# Designing a minibinder for a RiboL-PSP-HEPN domain

The target is a RiboL-PSP-HEPN domain-containing protein from Planctomycetia.

Target sequence: MSRIKAVEREYAAIRMGTDRLLGAVNEDPSLLDGRVSRRDIRTASANLEGTFLVRIFSELETALQHFIRASGLRRPGTTESLVNRVRARGHIPQAEADAVHRVREYRNVLVHDRANPAPVVTIRQATRALCTFLSLVQWLW

Starting binder sequence: MTFAEFLKANEPHIRQMFDDEREYDEFVAFTDRQVAATGGRSDGSRRAQFLEYLAEFRAAQAAR

In silico complex, binder last:
């Protein structure tokens, strides 16, 4: 089980929990203890996927940095350069790197509030792209 | 070696590319159909054949 898939499963578990909590609070508002409001739960639910997407992308970055370091290469200064360097060194098809770059661009929107937003990426799409790329790196390196 | 033998030999890496065992089994079944459709022939390496089938499988998923 990859660390990326483990984080996606954690997201799924927490998503289920927050959905059930909202349902329970809608039926019985007295379940709230005054420190957490229904709005706080809705906000957390709305931000949950993006938060976990950022986490799974960090797992990819860490893994790729380990491959670069193990090969005696200098760490590239940007994540874009890191992905490109690993693709080239591992002879990975460009299409798989392009899928990772789509996730990277969307992650950058989530963390930097860029004026030119990237197309939305779901956590499922991100997990698939990142797991495919990383598995190819691990297999072909 | 056959394509099916190639998949088996590299299973630990290949399985990680798929969401779960169901998706992996669907991919294997897809590749069996592709191999049957070509009479088992391929001009490229098994790695190249795998990457082509992966791309085709992903495209078919997106079309559903």

All structures and binding effects here are computed estimates, which only experiments could confirm.

## Helix 3 and the aromatic contacts

What does Arg58Ala, in the binder's third helix, do to the starting design?

Predicted affinity falls sharply. Arg58 lies against target Arg128, despite their like charges, and hydrogen-bonds to target Thr132. Alanine is too short to do either, and the variant has no reliable placement on the target. The starting design remains the incumbent, the best so far and the basis for each new variant.

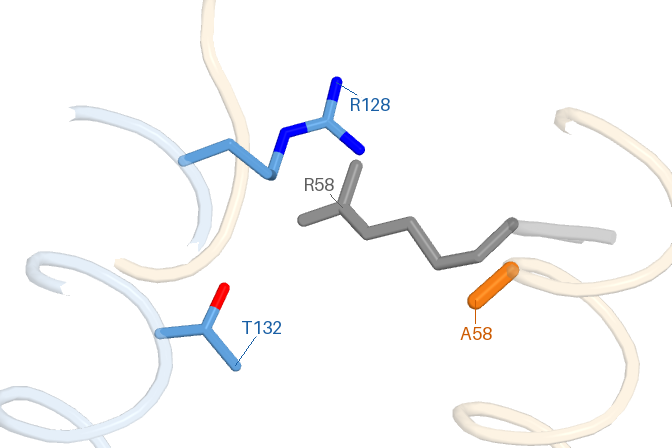
Arg58Ala beside target Arg128 and Thr132, with the old side chain in gray, the new one in orange and target residues in blue. In every panel, a dashed line is a polar contact in that particular model; a bond that most other predictions lack is treated as absent in the text.

How does Leu54Ala, one turn earlier in the same helix, fare?

The variant is predicted to bind much more weakly. Leu54 only grazes target Thr132, and alanine makes no lasting contact. Elsewhere, binder Met17 loses its packing against target Trp139, and binder Arg58 its hydrogen bond. The leucine may therefore serve mainly to support neighboring side chains.

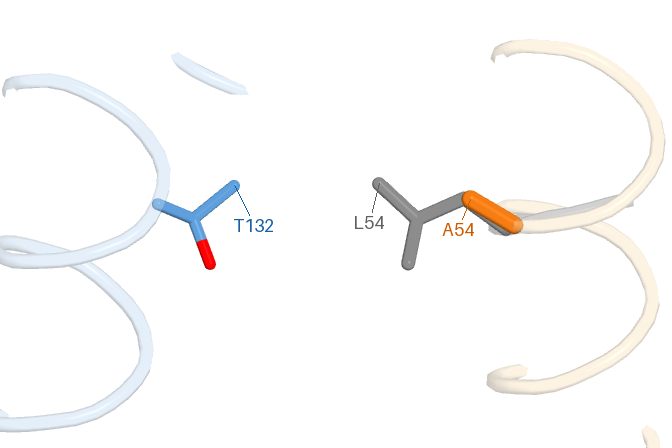
Leu54Ala near target Thr132.

What happens when Leu51Arg puts a charge on helix 3?

There is a large fall in predicted affinity. Leu51 rests against Pro93 in a target loop, a pairing of nonpolar side chains. With arginine, no trustworthy complex emerges, perhaps because a long, charged group is hard to accommodate there.

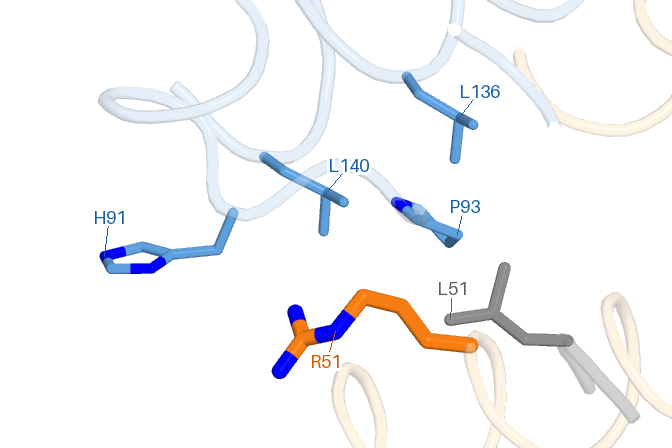
Leu51Arg with target His91, Pro93, Leu136 and Leu140.

What is the effect of Phe50Leu, next door?

This variant is predicted to bind more weakly. Both side chains touch target Trp139, but leucine lacks the broad aromatic surface that probably suits the tryptophan. New contacts from binder Gln16 to target Ser135 and Gln138, and from binder Leu51 to target Leu136, do not compensate.

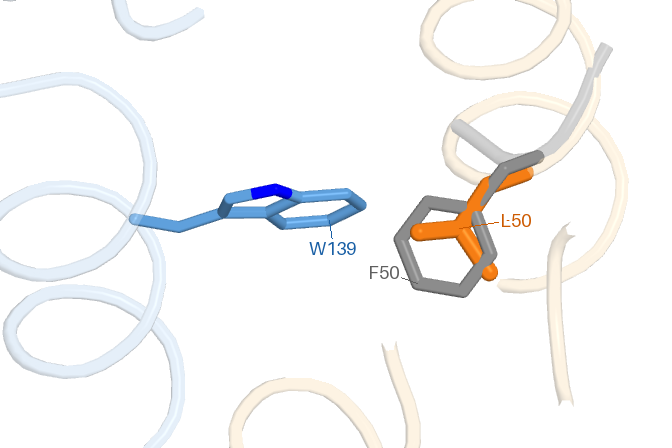
Phe50Leu beside target Trp139.

And the same exchange in helix 1, Phe6Leu?

Predicted affinity is essentially unchanged, and the mutation is not kept. Leucine preserves the contact that Phe6 makes with target Trp139. Two binder positions can thus touch one target residue and have different needs: here, nonpolar bulk seems sufficient without a ring.

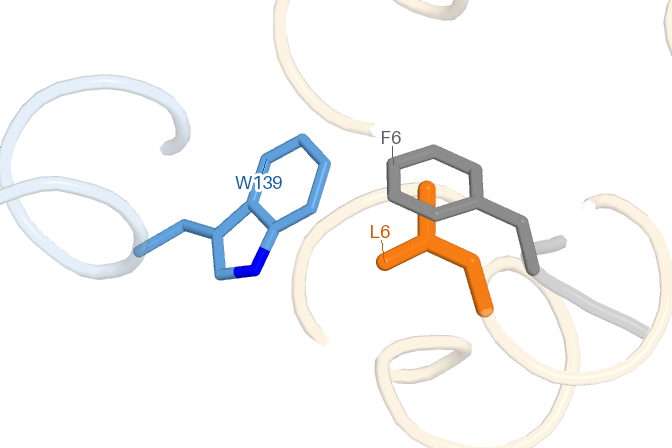
Phe6Leu beside target Trp139.

Back in helix 3, how does Arg58Lys compare with the incumbent?

It is predicted to bind far more weakly. Lysine forms a salt bridge with target Glu96 in place of arginine's contacts with target Arg128 and Thr132. Binder His13 loses its backbone hydrogen bond to target Ser135, which bonds to binder Gln16 instead. Together with the alanine result, this suggests that arginine's flat guanidinium group offers something that charge alone cannot.

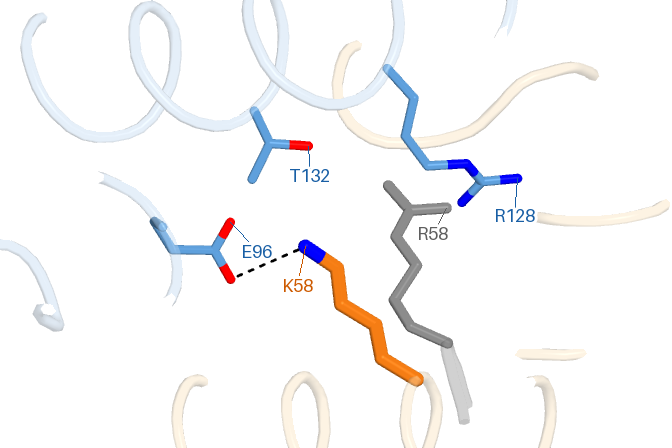
Arg58Lys with target Glu96, Arg128 and Thr132.

## Helix ends and a connecting loop

What does Gln16Arg, near the end of helix 1, change?

Predicted affinity holds about level, so the incumbent stays. Position 16 makes a backbone hydrogen bond with target Lys5 in both designs, which may explain why the side chain matters little. Added packing between binder Asp19 and target Arg128 brings no evident benefit.

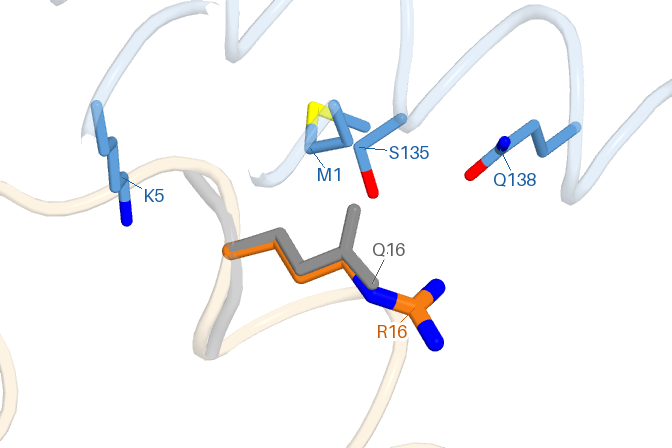
Gln16Arg with target Met1, Lys5, Ser135 and Gln138.

How does the binder respond to Asp43Pro in one of its loops?

It is predicted to bind about as tightly as before, and the proline is not carried forward. Neither residue makes a persistent contact with the target. Proline restricts the backbone, but this loop apparently accepts the constraint.

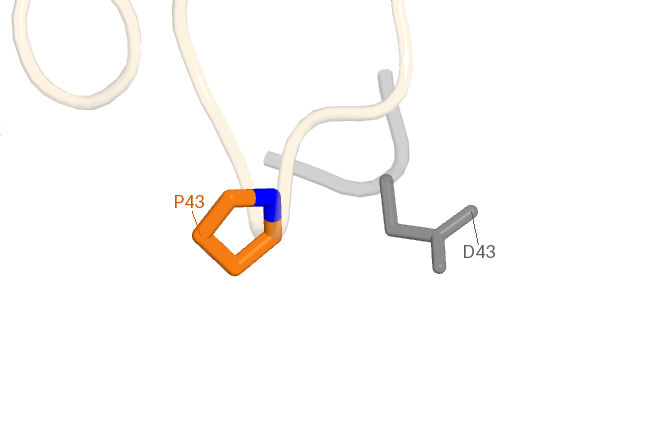
Asp43Pro, with no target residue near enough to be drawn.

What comes of Arg47His in helix 3?

There is no clear shift in predicted affinity, and the incumbent keeps its arginine. Arg47 leans on target Leu140, while histidine touches both Leu140 and target Trp139. A small, polar ring may gain too little from these nonpolar neighbors to make a difference.

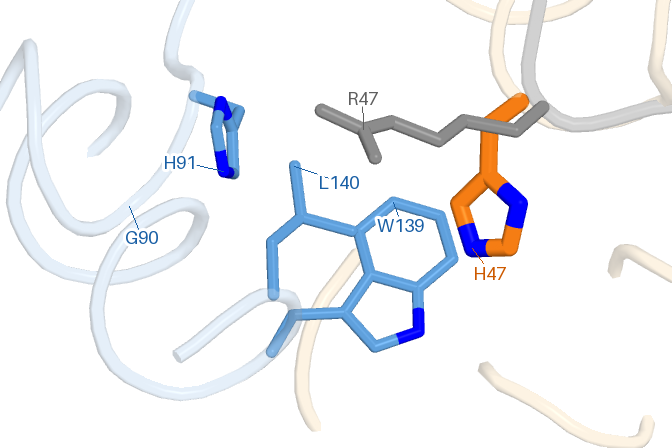
Arg47His with target Gly90, His91, Trp139 and Leu140.

## Around target Trp139 and Thr132

What follows from Asn10Met in helix 1?

Predicted affinity falls. Asn10 both touches target Trp139 and hydrogen-bonds to it. Methionine retains only the packing, and binder His13 also loses contact with target Gln138. Although tryptophan is largely nonpolar, its ring NH can donate a hydrogen bond, and asparagine is plausibly the better partner for it.

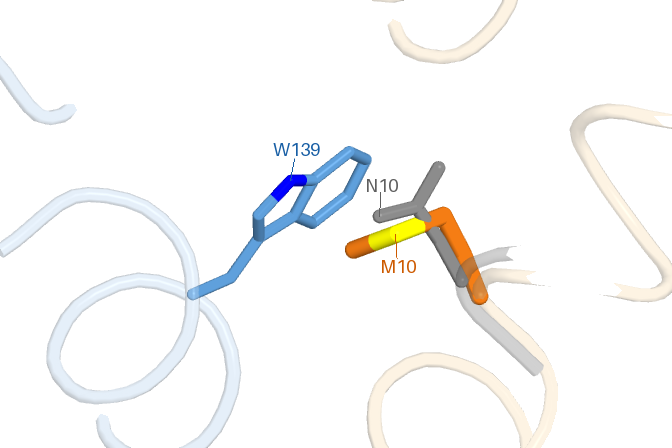
Asn10Met beside target Trp139.

How does Phe50Met in helix 3 turn out?

The variant is predicted to bind more weakly. Methionine still meets target Trp139, and binder Arg47 now reaches it too, but binder Ile14 no longer does. As with leucine, the likely lesson is that nonpolar character cannot replace the shape of the phenyl ring.

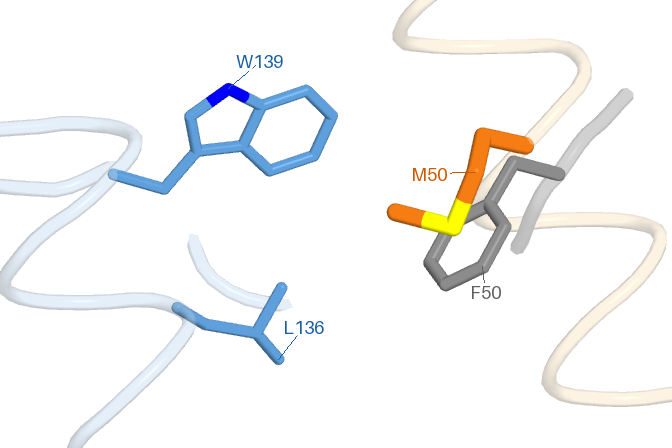
Phe50Met with target Leu136 and Trp139.

What about a larger aromatic ring, with Phe50Trp?

Predicted affinity falls steeply. Whereas phenylalanine sits against target Trp139, the tryptophan variant yields no dependable binding arrangement. The double ring may be too bulky. Across the substitutions at this position, phenylalanine appears to offer the best combination of size and flatness.

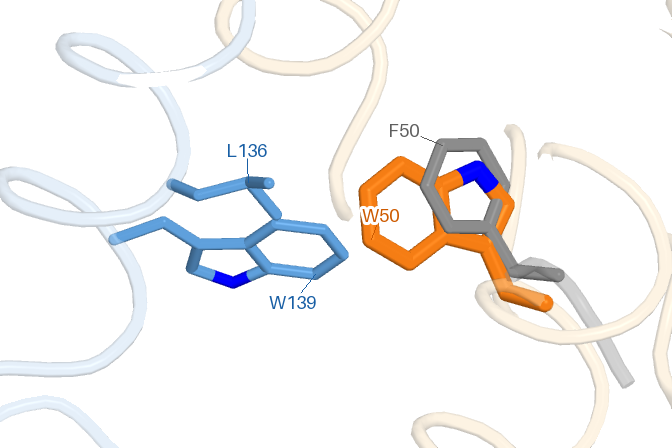
Phe50Trp with target Leu136 and Trp139.

What does Met17Lys do at the end of helix 1?

This variant is predicted to bind much more weakly. Met17 nestles among target Thr132, Ser135, Leu136 and Trp139. Lysine is similarly long and flexible, but burying its charge there would probably be costly. The resulting complex is too uncertain for its contacts to be read.

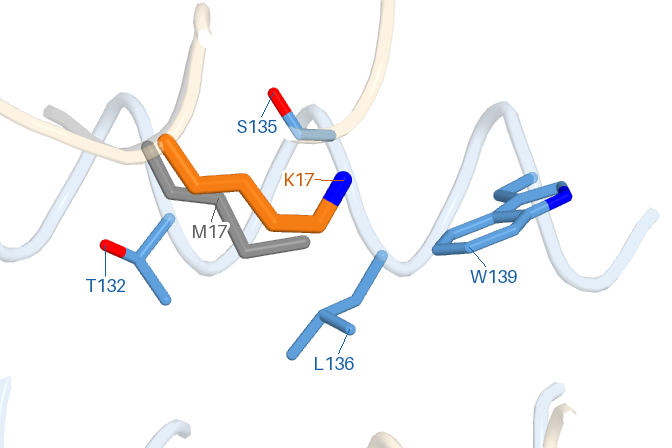
Met17Lys among target Thr132, Ser135, Leu136 and Trp139.

And Met17His, at the same position?

Predicted affinity again falls a long way, with no convincing placement of the binder. Histidine is often neutral, so charge alone is unlikely to explain both results. The surface between target Thr132 and Trp139 seems to prefer a side chain that is both pliable and nonpolar.

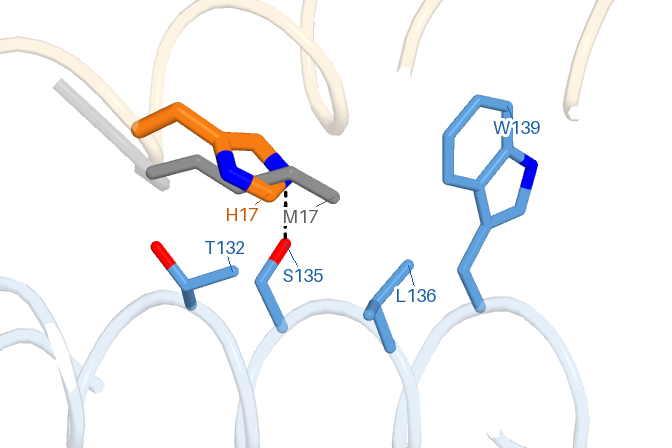
Met17His among target Thr132, Ser135, Leu136 and Trp139.

What happens when Leu54Ile exchanges one isomer for another in helix 3?

The variant is predicted to bind more weakly. A glancing contact with target Thr132 becomes one with target Glu96. Binder Asp19 and Leu51 gain packing against target Arg128 and Leu136, respectively, while binder His13 loses target Gln138. These mixed changes give no clear explanation, though alanine and isoleucine together suggest that leucine's size and branching both matter.

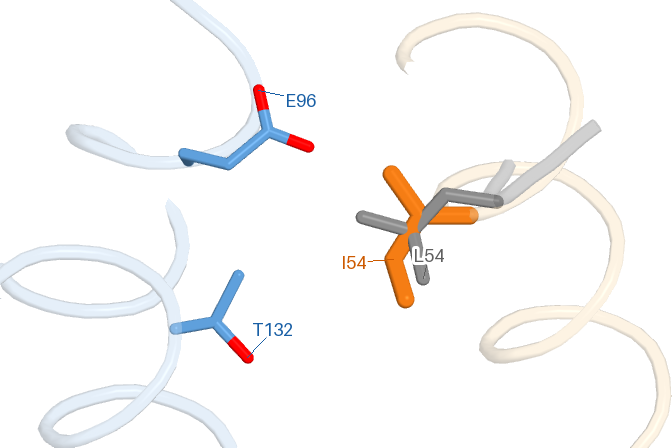
Leu54Ile with target Glu96 and Thr132.

## From target Arg124 to Leu140

What is the result of Asp19Ser, in the loop after helix 1?

Predicted affinity rises, and this variant becomes the incumbent. Asp19 forms salt bridges with target Arg124 and Arg128; serine gives them up and keeps only the packing against Arg124. The contacts do not explain the gain. Exposed salt bridges often contribute little, and a small, neutral residue may suit the loop better.

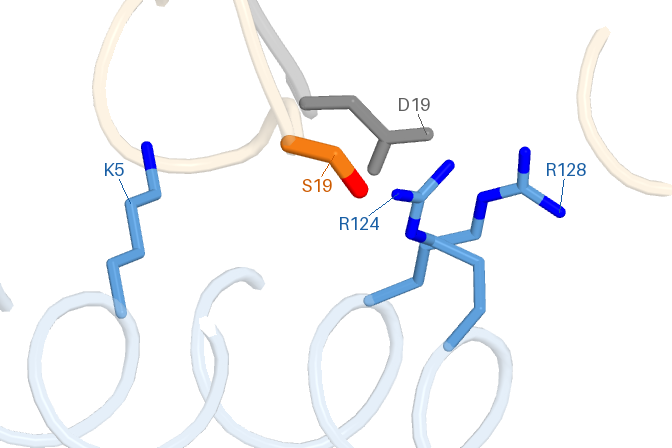
Asp19Ser with target Lys5, Arg124 and Arg128.

With Ser19 in place, how does His13Asn in helix 1 fare?

It is predicted to bind far more weakly than the new incumbent. Asparagine still touches target Trp139, but the backbone hydrogen bond to target Ser135 disappears, as does the packing of binder Arg58 against target Arg128. The histidine ring may help seat the helix, so that even a backbone bond depends on it.

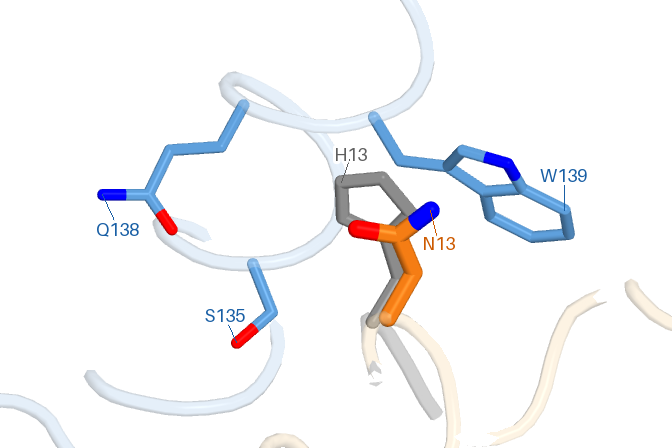
His13Asn with target Ser135, Gln138 and Trp139.

What does Asn10Asp, a turn earlier, do to the incumbent?

Predicted affinity falls heavily. Aspartate stays against target Trp139 but lacks asparagine's hydrogen bond to it. Binder Ile14 also loses that tryptophan, and binder His13 its backbone bond to target Ser135. Both replacements of Asn10 forfeit its hydrogen bond, and aspartate probably adds the cost of a partly buried charge.

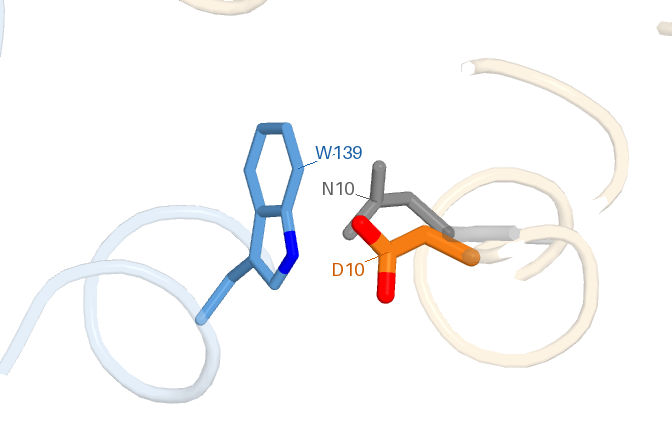
Asn10Asp beside target Trp139.

How does Arg47Phe in helix 3 compare with the incumbent?

The variant is predicted to bind much more tightly and takes over as incumbent. Where arginine touches only target Leu140, phenylalanine reaches target Leu136, Trp139 and Leu140. Since histidine made little difference in the starting design, the larger, wholly nonpolar ring is the likely advantage. The gain comes even though target Thr132 loses its backbone hydrogen bond with binder Met17 and its hydrogen bond with binder Arg58.

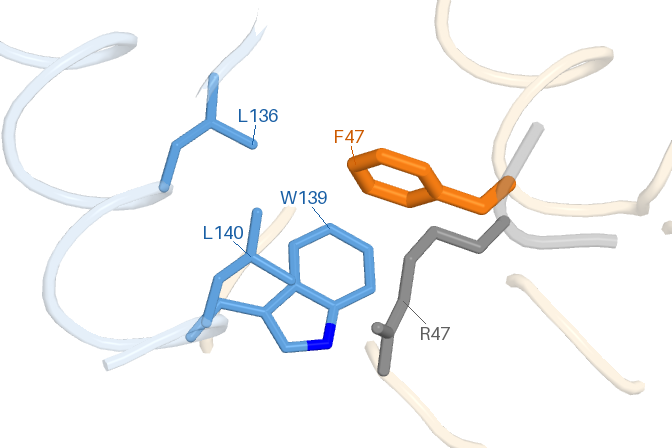
Arg47Phe with target Leu136, Trp139 and Leu140.

## The interface as a whole

The best design overall is Asp19Ser/Arg47Phe. It is predicted to bind far more tightly than the starting design, and its interface is modelled with confidence.

Final binder sequence: MTFAEFLKANEPHIRQMFSDEREYDEFVAFTDRQVAATGGRSDGSRFAQFLEYLAEFRAAQAAR

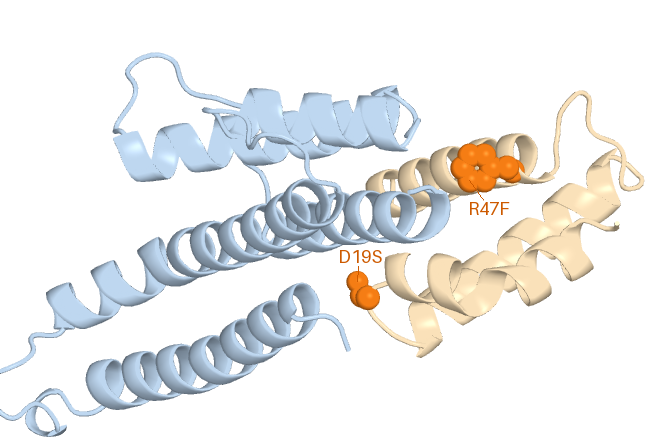
The final complex, with the target in pale blue, the binder in pale orange and the Asp19Ser/Arg47Phe side chains as orange spheres.

The predictions favor a binder that surrounds target Trp139 and covers the neighboring Leu136 and Leu140. On the binder, that means phenylalanine at positions 47 and 50, flexible, nonpolar methionine at 17, and packing from Ile14. Asn10 supplies a neutral hydrogen-bonding partner for the tryptophan, and His13 accompanies a backbone bond to target Ser135.

Around this core, the predictions favor leucine at binder positions 51 and 54 and arginine at 58, although its bond to target Thr132 appears dispensable. Serine is preferred to aspartate at 19, and in the final complex it makes a backbone hydrogen bond with target Arg9. Binder positions 6, 16 and 43 tolerate the mutations tried. The changes to avoid, by these predictions, are charge at 10, 17 or 51, methionine at 10, asparagine at 13, histidine at 17, and altered size or shape at 50, 54 or 58, however conservative the exchange looks.